Mutating a minibinder against a Dysgonomonas DUF5110 protein

The target was a DUF5110 domain-containing protein from Dysgonomonas sp.

Target sequence: MEDDWYEADVTYSNSNTGTKSKYTLVIRVFDDRVVEINFGNGSVHAGQNNNGYTYSGGDLTFYQNKQGKIIGADTTVRVYRNGRYEYYYVEL

Starting minibinder, the first baseline: QRIRRLSEREMLRLMLRPIRDFQEIARYLRIGDRAGARAAERRTGLSVDMARAMAEHPDPAQVRAVRRAVQ

Predicted complex (target, then binder):
Amino acid sequence: MEDDWYEADVTYSNSNTGTKSKYTLVIRVFDDRVVEINFGNGSVHAGQNNNGYTYSGGDLTFYQNKQGKIIGADTTVRVYRNGRYEYYYVEL
Amino acid sequence: QRIRRLSEREMLRLMLRPIRDFQEIARYLRIGDRAGARAAERRTGLSVDMARAMAEHPDPAQVRAVRRAVQ
């Protein structure tokens, strides 16, 4: 898919809780990978200047209909900070 | 159709909404109003857990840029 910003449903959870919550956010795709999740007031990104966190995952899996048209994509991004994992399940 | 590129206007709208929802929930949390926070979760769709994650990864310069762009 083209490198650009997209609307996505993002399901958040972390290693300290079992609760999941979904919210629509802007995300950025580069080279078929979600490389940024933008919260509006901040973001997590795959760049080298990460302020105290590690960003991993984000490679997209694409889903097609019977005609071969891509109808969806998803991935999981993990962010590690202060001994805790944040999980972002991203659905396009 | 969910997989599509965003126009600049659409992107700004989708960035502003979480800023506004976060600020509402954060306001209730600051004053210790748990019932207000739960009501705000239902109204906005933004959970307290996700709002806390948003607070841990701040970018004040981005907030200023988004607000300036919509003036």

The structures and binding outcomes described here all came from computation, not measurement.

The first step was E56P, in helix 3 of the binder. The glutamate formed a salt bridge with target R84 and lay near the like charge of target E86. Predicted binding was much weaker, and the mutation was dropped. Proline only grazed target R81, and despite new contacts elsewhere, binder D49 and M54 lost their packing against target Y12 and N41. Proline lacks the amide hydrogen that a helix uses for hydrogen bonding, so it probably disturbed this part of the interface as well as removing the salt bridge.

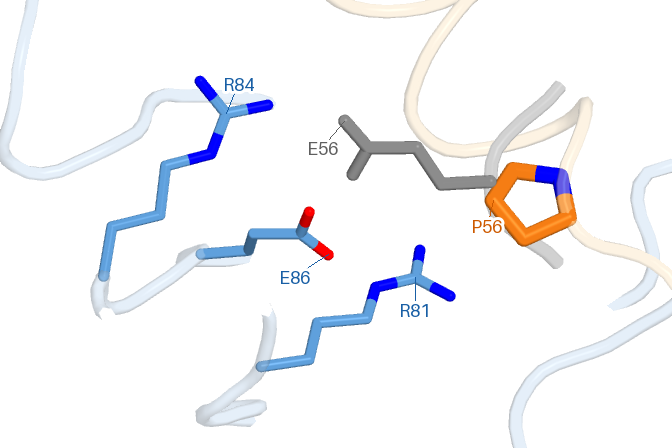
E56P with target R81, R84 and E86, showing the old side chain in gray, the new one in orange and target residues in blue. The close-ups each come from a single predicted structure, whose polar contacts are dashed; only those that persist from model to model count as bonds in the text.

Next came R2K, in the binder's N-terminal loop, where the arginine formed a salt bridge with target D9. Computed binding was essentially unchanged, so the baseline stood. Lysine kept the positive charge but found no lasting partner on the target, which suggests that the bridge had contributed little.

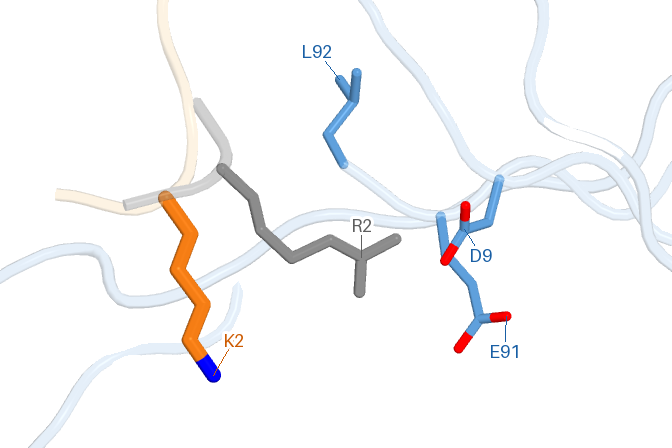
R2K with target D9, E91 and L92.

Further along that loop, L6V shortened a leucine that lay against target W5, Y6, E7 and V26 and shared a backbone hydrogen bond with W5. Predicted binding held level, and leucine stayed. Valine no longer reached V26 but kept the other contacts, while binder R4 gained a backbone hydrogen bond with target E7. Pairing with this target strand may depend more on the main chain than on side-chain length.

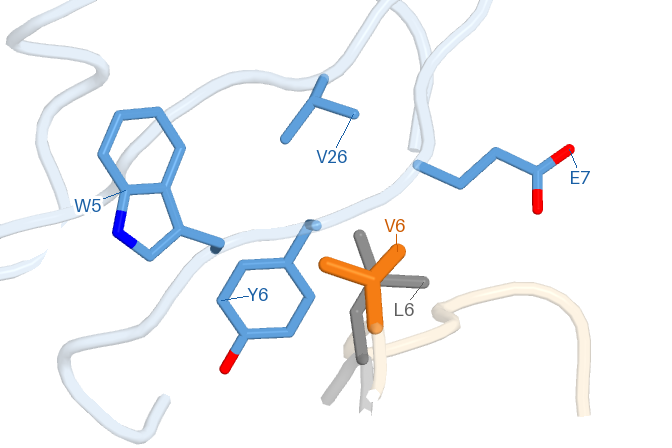
L6V with target W5, Y6, E7 and V26.

In helix 1, L14F put an aromatic ring in place of a leucine resting on target E7 and V26. Computed binding hardly moved, and the baseline was kept. Phenylalanine only brushed those residues, although binder M15 gained contact with target G40. The extra bulk apparently found no pocket to fill.

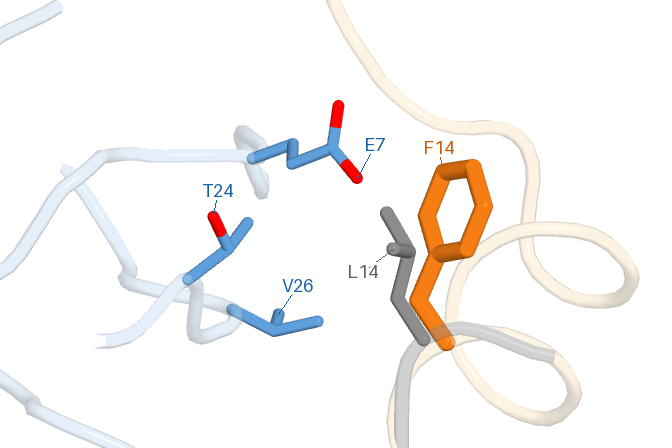
L14F with target E7, T24 and V26.

The following step, G45P, changed a binder loop glycine that lightly touched target K22 and Y23. Computed binding went down, and the mutation was discarded. Proline did settle against Y23, and the salt bridge from binder R2 disappeared, but losing that bridge had been harmless in earlier steps. A likelier cause is backbone geometry: glycine can adopt angles forbidden to proline, and this loop positions binder L46 and S47 against the target.

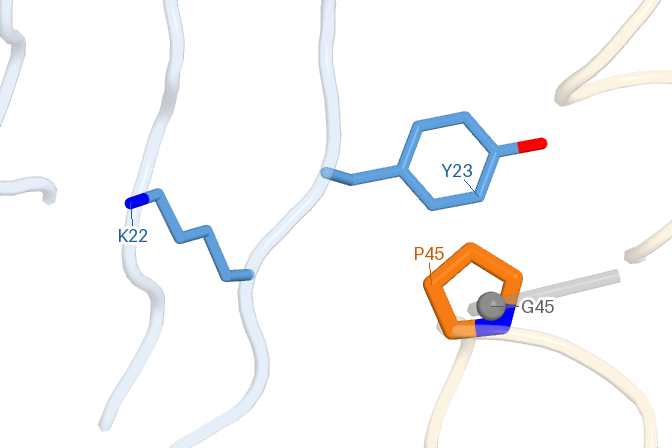
G45P with target K22 and Y23.

P58A altered the binder loop after helix 3, where the proline made only slight contact with target N41 and G42. Predicted binding was stronger, and this design became the baseline. Alanine touched those residues just as lightly, so the differences lay elsewhere. Binder M54 gained a backbone hydrogen bond to target N41, and binder M15 and D49 came to rest on target G40 and T17, while binder H57 lost its backbone bond with target S43. Removing the ring may have let the neighboring residues fit the target's loops better.

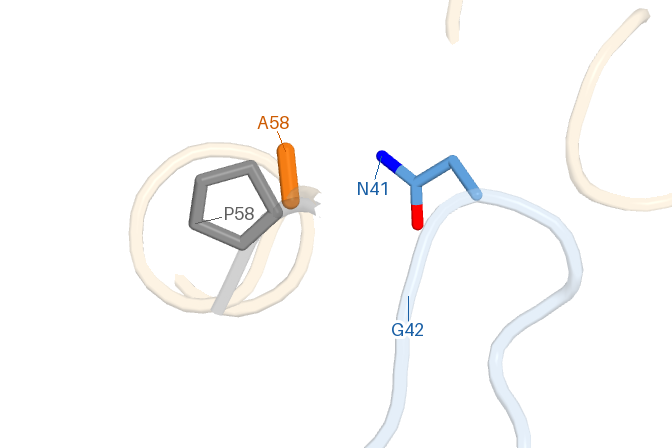
P58A with target N41 and G42.

On this new baseline, I19V trimmed a helix 1 isoleucine that sat against target G40 and N41. Computed binding went down, so isoleucine was retained. Valine still touched both residues, but the hydrogen bonds from binder M54 to target N41 and from binder Q62 to the backbone of target G40 were lost. The shorter side chain may have supported this loop less well, shifting the polar groups around it out of alignment.

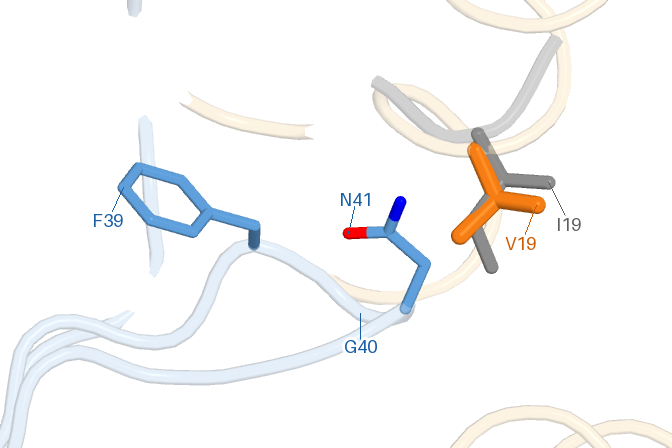
I19V with target F39, G40 and N41.

T44M, in helix 2, replaced a threonine that scarcely reached target Y23. Predicted binding was about the same, and the mutation was not adopted. Methionine was equally remote, and binder Q62 lost some packing against target N41. The position seems too peripheral for a longer hydrophobic side chain to help.

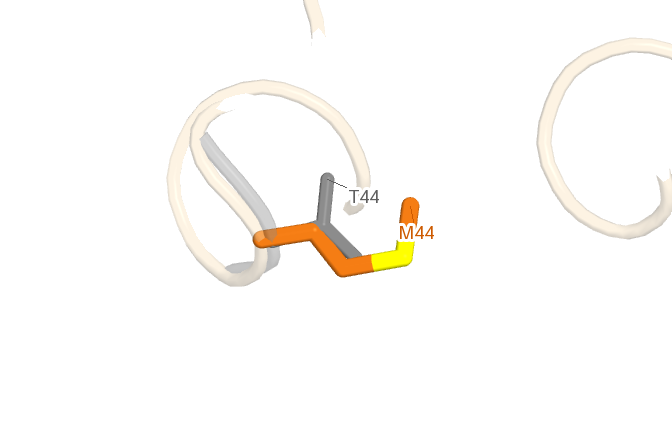
T44M, with no target residue near enough to be drawn.

With L14Q, the binder leucine lying on target E7 and V26 gave way to a polar side chain. Computed binding stayed level, leaving the baseline in place. Glutamine only skimmed those residues. Binder L6 and M11 lost packing against target W5 and V26, while binder R4 and R17 gained hydrogen bonds to target E7 and Y23. Either these changes offset one another or the leucine's contact mattered little.

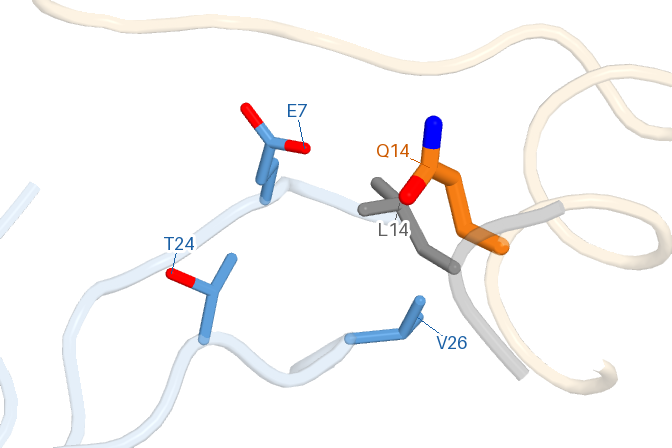
L14Q with target E7, T24 and V26.

P18A changed a helix 1 proline that nestled against target Y23, L25 and F39. Computed binding went up, and the mutation joined P58A in the baseline. Of those partners, alanine kept only Y23. Elsewhere, binder R2 met target I71 and binder R4 formed a backbone hydrogen bond with target E7, while binder L6 and Q62 lost some packing. The local contacts do not explain the gain. Alanine suits a helix far better than proline does, so a more regular helix 1 may have outweighed the lost hydrophobic contact.

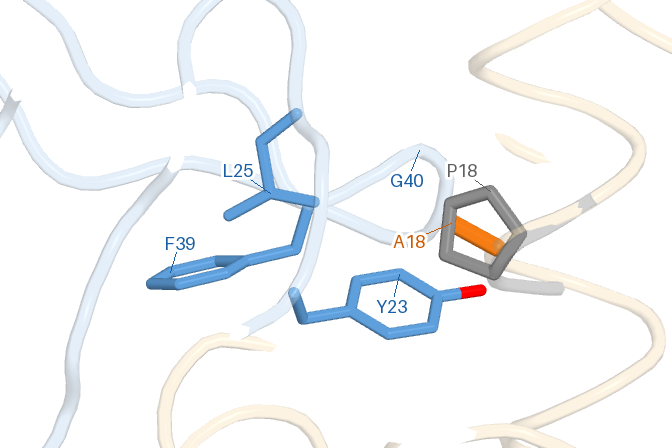
P18A with target Y23, L25, F39 and G40.

The next step, L14A, cut the binder leucine touching target E7 and V26 back to a methyl group. Predicted binding was neither stronger nor weaker, and the baseline remained. Alanine made only faint contact with V26, and binder R2 and M50 slipped off target I71 and L25. Since aromatic, polar and small replacements had all been tolerated, position 14 probably carried little of the interaction.

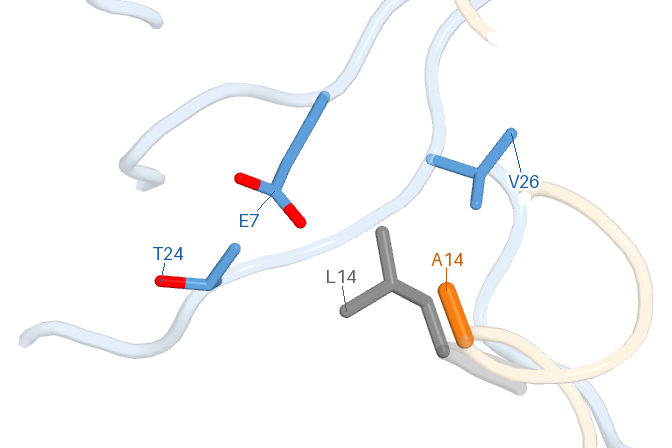
L14A with target E7, T24 and V26.

R17M removed the charge from a helix 1 residue that just grazed target Y23. Computed binding showed no real change, and arginine was kept. Methionine touched the tyrosine no more closely, and the other contacts were undisturbed. Neither charge nor hydrophobicity appeared to matter much at this distance from the target.

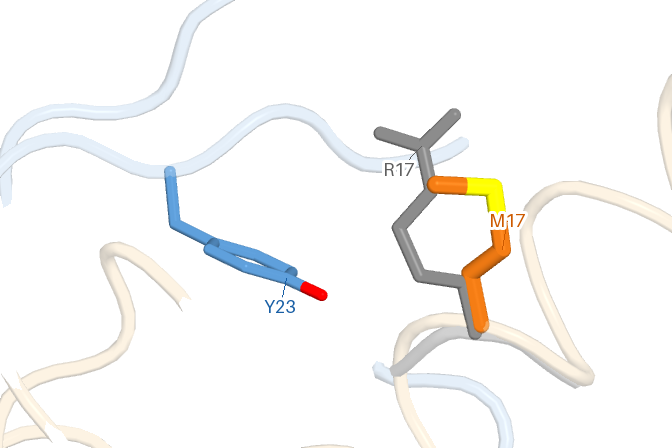
R17M with target Y23.

In the same helix, M15Q replaced a methionine that leaned on target N38 and G40. Predicted binding was much as before, so the baseline did not change. Glutamine kept the G40 contact and hydrogen-bonded to N38, while binder R2 left target I71. An amide is a natural partner for asparagine, but the new bond may only have repaid the lost packing and the cost of shedding water.

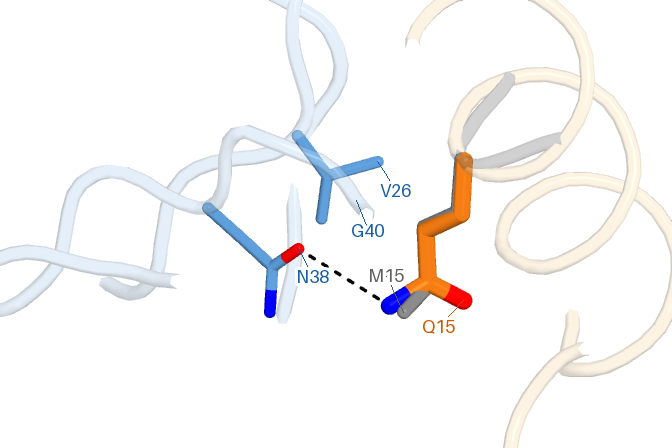
M15Q with target V26, N38 and G40.

I19M exchanged the binder isoleucine against target G40 and N41 for a longer, unbranched side chain. Computed binding held steady, and the mutation was set aside. Methionine kept both contacts, though binder D21 and M50 lost packing against target Y23 and L25. The hydrogen bonds that had broken with valine survived. Although the baselines differed, the comparison suggests that this position needs sufficient reach more than a particular shape.

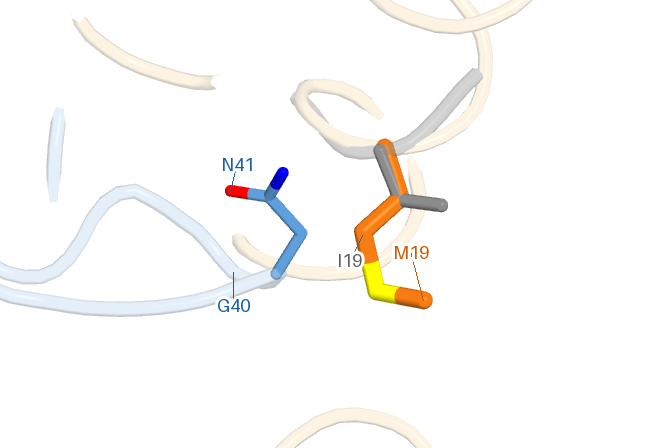
I19M with target G40 and N41.

R2H returned to the binder's N-terminal loop, where the arginine now lay against target I71. Predicted binding did not shift appreciably, and arginine stayed. Histidine only brushed target I71 and L92, so the arginine's packing appeared dispensable, as its earlier salt bridge had been.

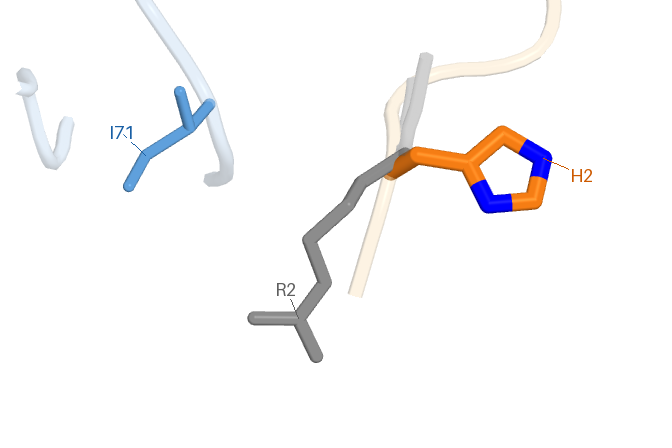
R2H with target I71.

R2F offered a hydrophobic ring in place of the same arginine beside target I71. Computed binding again remained level, with no change of baseline. Phenylalanine made no consistent contact with the target, while binder R17 gained a hydrogen bond to the backbone of target T24. The chain end may be too mobile to hold a ring against the isoleucine.

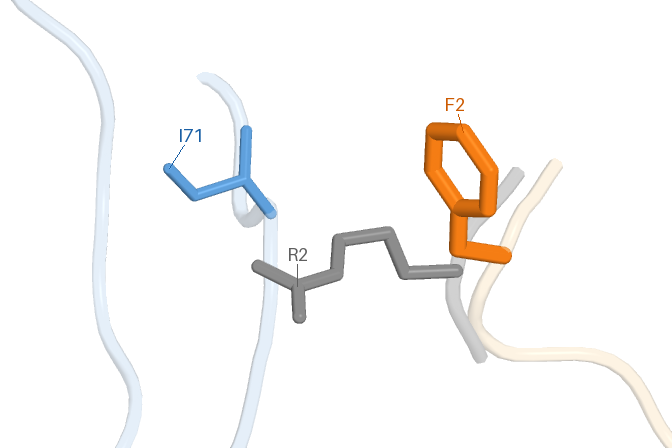
R2F with target I71.

R2Y replaced that arginine, and its contact with target I71, with a ring bearing a hydroxyl group. Predicted binding was comparable to that of the baseline, which was kept. Tyrosine rested on target K69 instead. The indifference to every replacement tried here fits a loosely held position at the rim of the interface.

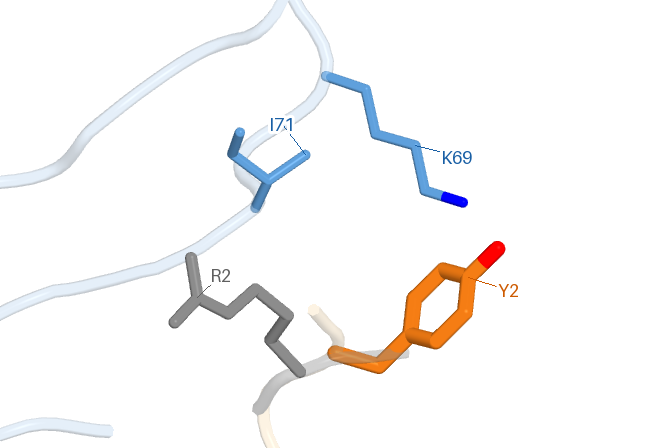
R2Y with target K69 and I71.

F22Y added a hydroxyl group to a helix 1 phenylalanine that lightly touched target N41. Computed binding was effectively the same, and the mutation was not carried forward. Tyrosine lay more closely against N41, and binder R2 lost its contact with target I71. No new hydrogen bond appeared, which may explain why the closer approach brought no benefit.

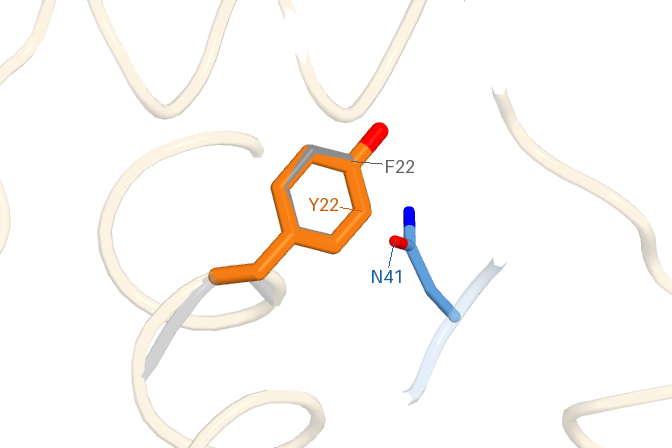
F22Y with target N41.

The best design combined P58A and P18A. Its predicted binding was much stronger than that of the starting minibinder, and its interface was modelled with confidence.

Final sequence: QRIRRLSEREMLRLMLRAIRDFQEIARYLRIGDRAGARAAERRTGLSVDMARAMAEHADPAQVRAVRRAVQ

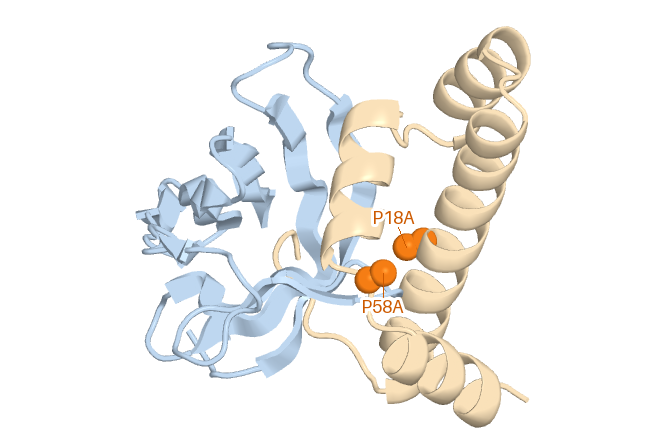
The whole final complex, with the target in pale blue, the binder in pale orange and the side chains changed by P18A and P58A as orange spheres.

Taken together, the predictions favored a binder that engaged several neighboring regions of this target, although many of the contacts were never tested by mutation. At the target's N-terminal strand, binder R4 and L6 paired through their backbones with target E7 and W5. Positive charge suited this acidic stretch, with binder R5 bridging to target E2 and D4 and binder R4 to E7, while binder I3, L6 and M11 supplied hydrophobic cover. Around target Y12 and Y23, the models favored nonpolar side chains at binder A18, L46, M50 and A53, bordered by hydrogen bonds from binder D21, S47 and D49 to target Y23, S21 and T17.

The target segment from N38 to V44 called for both packing and well-placed polar groups. Binder I19, M54, H57 and V63 lay against it, and binder Q62 and the backbones of binder M54 and D59 formed hydrogen bonds with it. Position 19 favored a hydrophobic side chain larger than valine, either isoleucine or methionine. Binder positions 2, 14, 17 and 44 were indifferent to the replacements tried, and valine at 6, glutamine at 15 and tyrosine at 22 were tolerated without gain.

The clearest preference concerned the binder's backbone. The predictions favored alanine over proline at positions 18 and 58, and disfavored introducing proline at 45 or 56. Because the final model lacked the salt bridge from binder E56 to target R84, the penalty at 56 more likely reflected proline itself than a need for that charge. The computed results argued for avoiding proline at these positions, even where its ring made additional contact with the target.